A minibinder against a MarR family transcriptional regulator

The target, a MarR family transcriptional regulator from Actinomycetes: MVNRLCSPGGRRGMPTVSKGRAEARVPRHETTGADAGPLRLRSGVAPKLRLVAKESRAFFEEELGRSGVTFATWTVLATLKLEGPMIQRRLAQYLSIEGPTLTRHLETMERRGIVLRTRSGSDRRAVTVEVTPEGDAMYAQIESIALRSHERMLEGISDGEIEQLSRLLEKILANVTAE

The starting design, a 94-residue minibinder: PEEEAEELKDLLFRLAFGRLSDEERERIKERIKELLRRYKDSEEIREKHRYSFEVILFGPPDSEPRRRARRASRSPGGRVGSTYDVYKIYRKYR

The two are predicted to dock like this:
């Protein structure tokens, strides 16, 4: 869920600024000591958000990996469970990934017996992808891991604190996606 | 109930990812709750709710249902949706 913070379209055109700082340096005026506490908390928010997003994603991917499951396997299975069987070309469009990339994933999953690809008799280019019973069992295992990992991430945080955090994140998101 | 299950999915994605006025958000929440109460014994409705929640929480970031929800819900001055609202409903009605 943090990809929104990492992929806003405004970043694509951003100039590289690191070298400009070396050429015309005016020392930053430090405010009085009275500003140190609250201002330091405010300036620490963005780096903390980036670190939490990075580490929480790594945590989730590691937990899936212990069961021999990749993130790609999860996303394909979750999509097919939600939407039902789907033509492979449509699945690539649904997931917003390149056709050859999806084909490689599906070939691996088919060898493992977790999906079945069936060519249409009426349109030989239409390949339907569906979850097998073995795929259903794997999805149930992954679902358990995903939910448990989410609960572990939130351990020690009350429902009230979670709700407040969600509201604050919504406000930050609104501030950076306005207009 | 198949039509209602699809409506439920669409509403959950709009709640999570659409830009909604406060009025629209409350209407969508109430419609979702109505569907879940009216069809509480439907396996199709329960499964669609569960799978929607899982894809909303862990699914692909730029997928078709997210793009569709953003297109369907673009209220000027509205707030971007919240996956936490979807989580609260799921927790209450699962």
């Amino acid at each position: 869920m943090v990809n929104r913070l990492c992929s806003p379209g405004g970043r694509r055109g951003m100039p590289t600024v690191s070298k400009g700082r070396a050429e015309a340096r005016v020392p930053r005026h430090e405010t009085t000591g009275a500003d140190a506490g609250p201002l330091r908390l405010r300036s620490g928010v963005a780096p903390k958000l980036r670190l939490v997003a990075k580490e929480s994603r790594a945590f989730f991917e590691e937990e899936l990996g212990r069961s021999g499951v990749t993130f790609a396997t999860w996303t394909v299975l979750a999509t097919l469970k939600l939407e039902g069987p789907m033509i492979q070309r449509r699945l690539a469009q649904y997931l917003s990934i390149e056709g050859p990339t999806l084909t490689r994933h599906l070939e691996t999953m088919e060898r493992r017996g977790i999906v079945l690809r069936t060519r249409s008799g009426s349109d030989r280019r239409a390949v339907t992808v569906e979850v097998t019973p073995e795929g259903d069992a794997m999805y149930a295992q992954i679902e358990s891991i995903a939910l448990r990992s989410h609960e572990r991430m939130l351990e020690g945080i009350s429902d009230g604190e979670i709700e407040q955090l969600s509201r604050l994140l919504e406000k930050i998101l609104a501030n950076v996606t306005a207009e | 109930p198949e039509e209602e299950a699809e409506e439920l999915k669409d509403l959950l994605f709009r709640l999570a990812f659409g830009r909604l006025s406060d009025e629209e958000r409350e209407r969508i929440k109430e419609r979702i709750k109505e569907l879940l109460r009216r069809y509480k014994d439907s396996e199709e409705i329960r499964e669609k709710h569960r799978y929607s929640f899982e894809v909303i929480l862990f699914g692909p970031p730029d997928s078709e249902p997210r793009r569709r929800a953003r297109r369907a819900s673009r209220s000027p001055g509205g707030r971007v949706g919240s996956t936490y609202d979807v989580y609260k409903i799921y927790r209450k009605y699962r």

The site was largely helical. The binder's third helix lay across the target's Trp74, Ala78, Leu82 and Tyr139, near the acidic Glu83 and Glu143. Its fourth helix met target Arg90 and Tyr94, and a later loop and helix reached the target between Asp159 and Leu173. All structures and binding effects described here were computed, not measured.

The first mutant, Ile56Val, ranked far worse than the start, which remained the running best. Ile56, in the binder's third helix, had no stable target contact, yet removing one methylene group left the binder without a reliable predicted placement. The contacts did not explain this; isoleucine may have supported the binder's own fold.

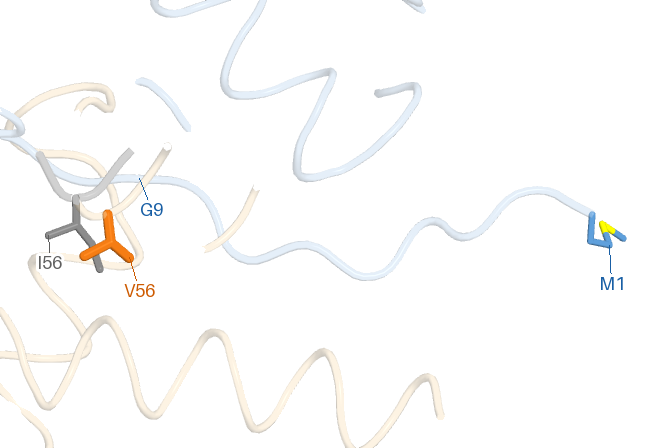
The binder's Ile56Val edit, with the old side chain gray, the new one orange, and target Met1 and Gly9 blue. In every panel, a dashed line is a polar contact in that particular model; the description keeps to bonds found in a majority of the models.

Val55Phe ranked better and became the running best. From the third helix, valine had touched target Ala78 and Leu82. Phenylalanine kept both and also reached Thr79 and Tyr94, suggesting that the ring filled a largely nonpolar space too wide for valine. Elsewhere, binder Arg67 gained a hydrogen bond to target Ser96, while binder Ser82 stopped packing against target Glu170.

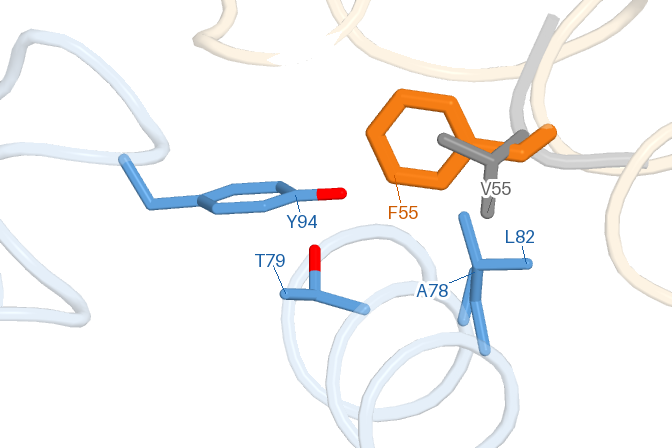
Val55Phe with target Ala78, Thr79, Leu82 and Tyr94.

Glu54Phe, one residue away, also ranked better and was kept. The glutamate had hydrogen-bonded to target Tyr139 but lay against the like charge of Glu143. Phenylalanine gave up that bond and nestled against target Trp74, Glu143, Ala146 and Leu147. Relief of repulsion and added nonpolar contact probably both helped. Binder Arg19 also gained a hydrogen bond to the target's Thr177 backbone and a salt bridge with its Glu179.

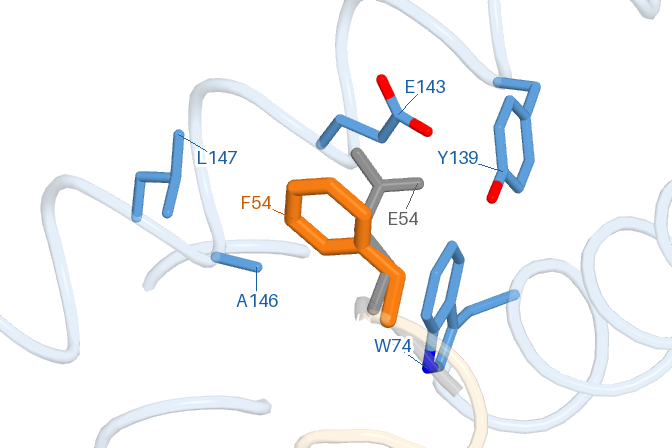
Glu54Phe with target Trp74, Tyr139, Glu143, Ala146 and Leu147.

Arg74Asn ranked about level with the running best and was not adopted. This binder loop arginine had only grazed target Glu179, and asparagine made no lasting contact. The salt bridge from binder Arg19 to Glu179 also disappeared, so charge pairing with the target's last residue seemed to matter little.

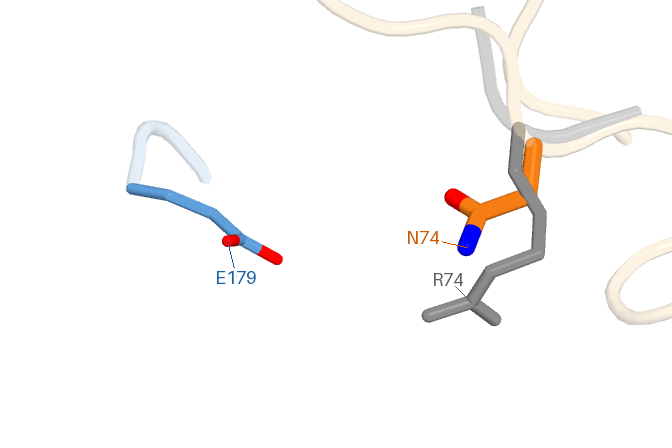
Arg74Asn with target Glu179.

With Ser52Pro, the design ranked far worse. Serine had just brushed target Leu82, whereas proline packed against it. However, binder Lys48 lost its hydrogen bond to the Leu82 backbone, and the contacts of binder Phe54 and Phe58 shifted. Proline is bulkier than serine and lacks a backbone amide hydrogen, so it plausibly distorted the third helix.

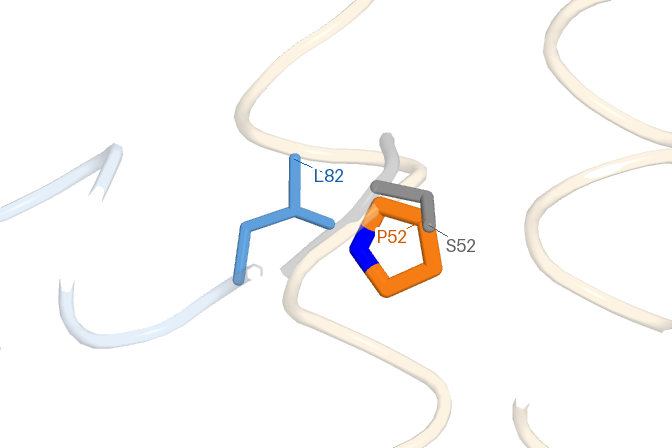
Ser52Pro with target Leu82.

The double mutant Arg50His + Arg67Gln ranked worse. In the binder's third helix, histidine replaced a salt bridge to target Glu143 with a hydrogen bond. In the fourth, Arg67 had hydrogen-bonded to the target's Gln93 backbone and to Ser96, whereas glutamine scarcely reached Ser96. Binder Arg19 also lost its bonds to the target's end. Both substitutions gave up length and positive charge, and either could have been responsible.

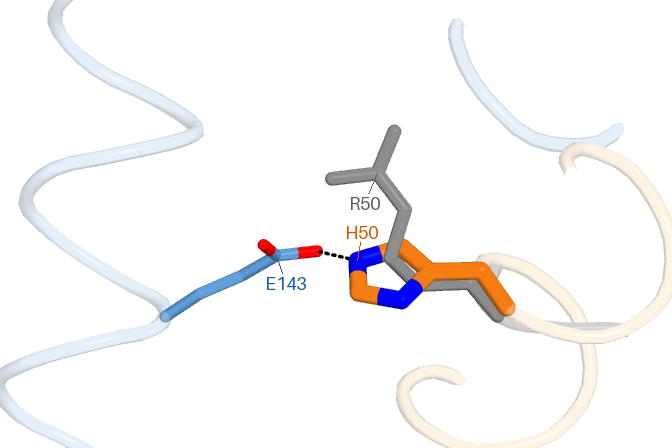
Arg50His with target Glu143.

Gly81Met ranked far worse, and no dependable complex was predicted. The glycine had no persistent target contact, but it sat in a binder loop between Val80 and Ser82, which met target Leu173 and Glu170. The loop may have needed glycine's backbone freedom or lacked room for a side chain.

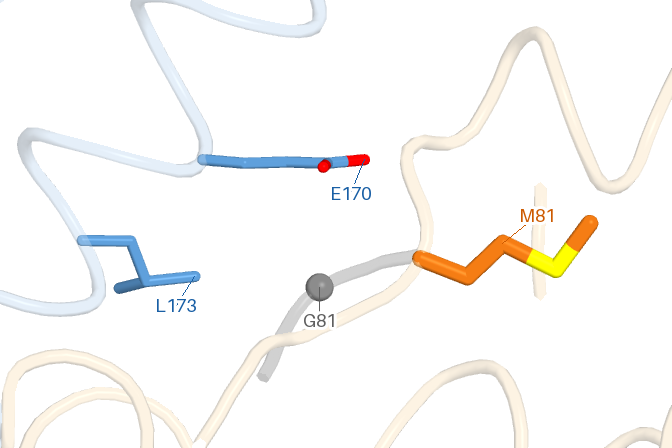
Gly81Met laid onto the earlier design's pose, with target Glu170 and Leu173.

Asp62Gly, in the loop after the binder's third helix, ranked worse. Aspartate had hydrogen-bonded to target Ser96, and glycine did so through its backbone instead. The partner was unchanged, so the cost may have come from a poorer bond or a more flexible loop.

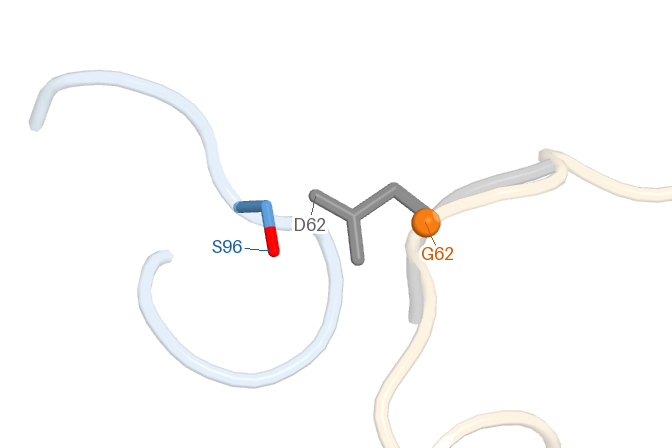
Asp62Gly with target Ser96.

Arg19Asp + Pro61Glu ranked better, and both loop edits joined Phe54 and Phe55 in the running best. Binder Arg19 had engaged target Thr177 and Glu179, whereas aspartate held no regular contact. Neither proline nor glutamate at position 61 engaged the target steadily. The only contact gained was a hydrogen bond from binder Arg67 to the backbone of target Tyr94. The contacts offered little explanation, and neither edit could be credited alone.

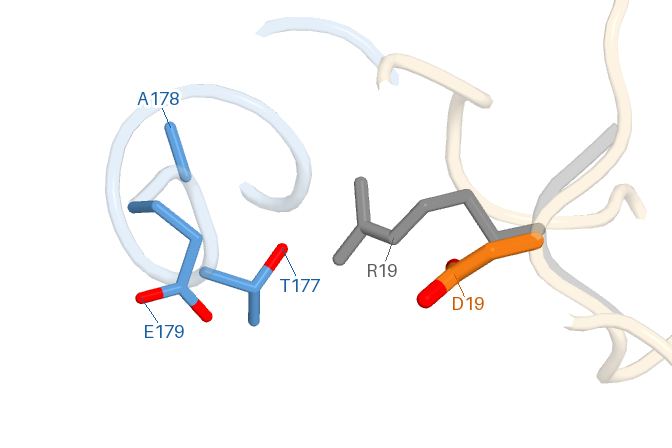
Arg19Asp with target Thr177, Ala178 and Glu179.

Against this new running best, Tyr51Phe + Glu64Ala ranked worse. Phenylalanine preserved the third helix's packing against target Lys81, Leu82 and Tyr139. Alanine, in the fourth helix, kept the packing and backbone hydrogen bond with target Tyr94 but lost the salt bridge to Arg90. That loss was a plausible cause, although the missing tyrosine hydroxyl could not be excluded. Binder Phe54 also parted from target Trp74, and binder Arg67 from the Tyr94 backbone.

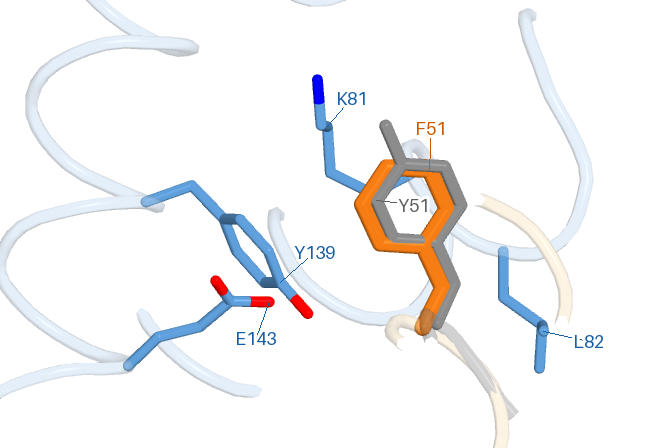
Tyr51Phe with target Lys81, Leu82, Tyr139 and Glu143.

Ser52Ile ranked far worse. Where serine had lightly touched target Leu82, the branched isoleucine left the binder with no convincing docked position. Taken with the proline mutant, this suggested that the third helix had room for only a small residue here.

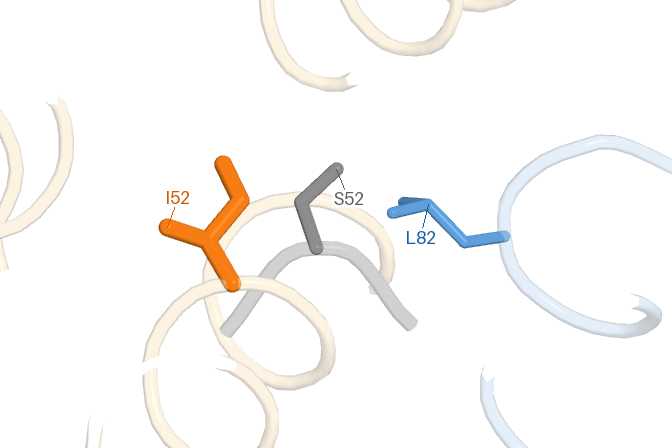
Ser52Ile with target Leu82.

The ranking was essentially unchanged by Arg68Met, which was not carried forward. Arg68, in the binder's fourth helix, had sat near the like charge of target Arg90. Methionine removed that pairing but formed no steady contact of its own. The repulsion was perhaps weak, as it often is between charges exposed to water.

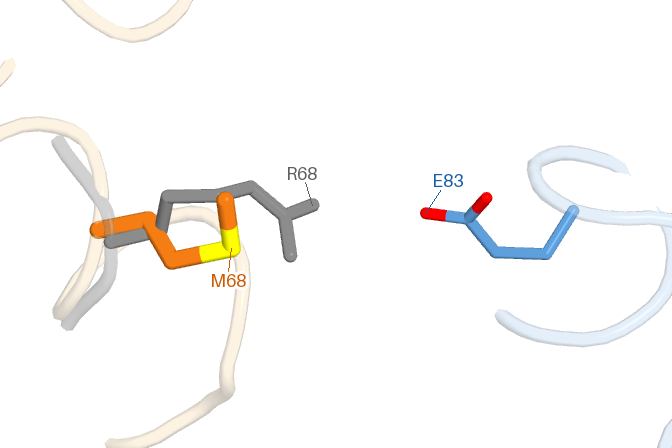
Arg68Met with target Glu83.

Phe13Val ranked worse. The ring had extended from the binder's first helix to target Leu82, and valine was apparently too short to do so. Binder Phe58 also lost contact with target Phe60, and binder Arg67 lost its bond to the backbone of target Tyr94.

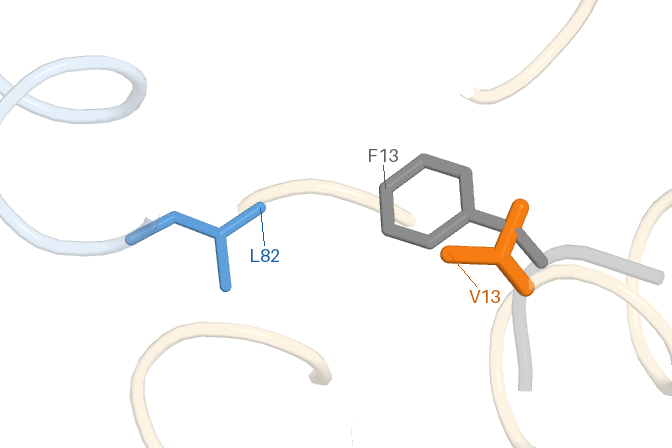
Phe13Val with target Leu82.

Together, Phe54Arg + Glu64Tyr ranked far worse. Arginine formed a salt bridge with target Glu143 but surrendered the ring's contacts with Trp74, Ala146 and Leu147. Tyrosine still lay against target Tyr94, without the backbone hydrogen bond or the salt bridge to Arg90. Binder Lys48 also lost its bond to target Leu82. The new charge pair evidently could not offset these losses, though each edit's share was unknown.

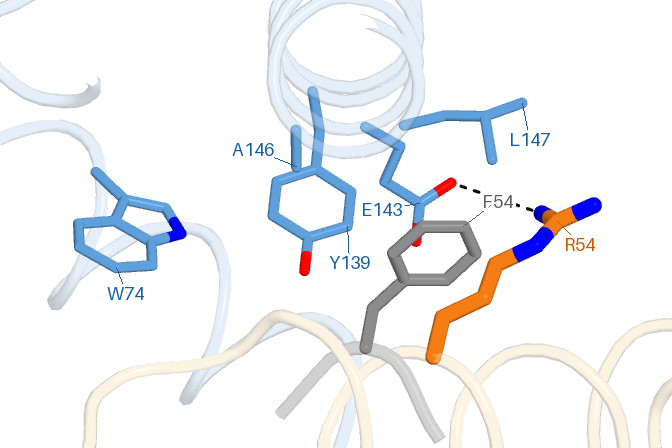
Phe54Arg with target Trp74, Tyr139, Glu143, Ala146 and Leu147.

Phe13Ile + Glu64Leu likewise ranked far worse. Isoleucine, like valine, failed to hold target Leu82, and leucine kept none of the glutamate's interactions with target Arg90 and Tyr94. Binder Arg50, Phe54 and Phe55 each lost some packing too. Releasing two separate points of attachment may have loosened the third helix's fit.

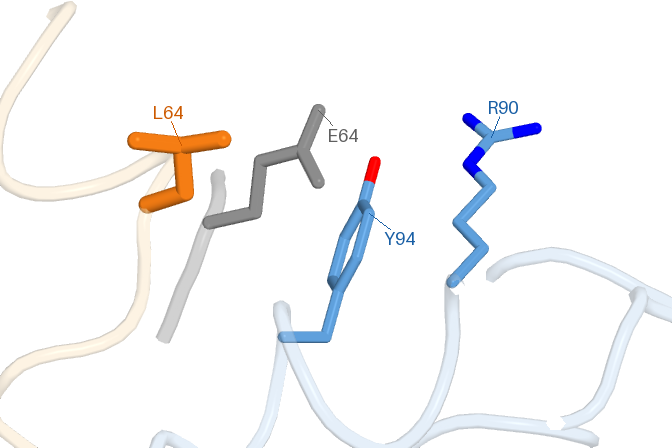
Glu64Leu with target Arg90 and Tyr94.

The best design overall carried Arg19Asp + Glu54Phe + Val55Phe + Pro61Glu. It ranked far better than the start, and its interface was predicted with confidence.

Its sequence: PEEEAEELKDLLFRLAFGDLSDEERERIKERIKELLRRYKDSEEIREKHRYSFFFILFGPEDSEPRRRARRASRSPGGRVGSTYDVYKIYRKYR

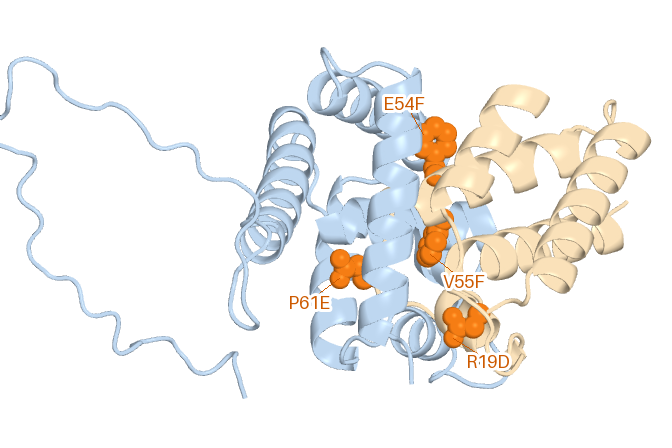
The final complex, with the target pale blue, the binder pale orange and the side chains that differ from the start as orange spheres.

For this target, the predictions favored an aromatic face on the binder's third helix. Phe54 lay against target Trp74, Ala146 and Leu147, and Phe55 spanned target Ala78, Thr79, Leu82 and Tyr94. Binder Tyr51 and Phe58 flanked them, and a large ring at binder position 13 added cover for target Leu82. Around this core, the better-ranked designs kept polar partners: binder Arg50 for target Glu143, Asp62 for target Ser96, Glu64 for target Arg90, and Arg67 for the target backbone at Gln93 and Tyr94. Of these four, only Asp62 was tested alone.

The predictions disfavored an acid at binder position 54, smaller aliphatic side chains at 13, proline or a bulky residue in place of Ser52, valine in place of Ile56, and methionine in place of Gly81. Those last three residues made little or no contact with the target, yet were best left alone.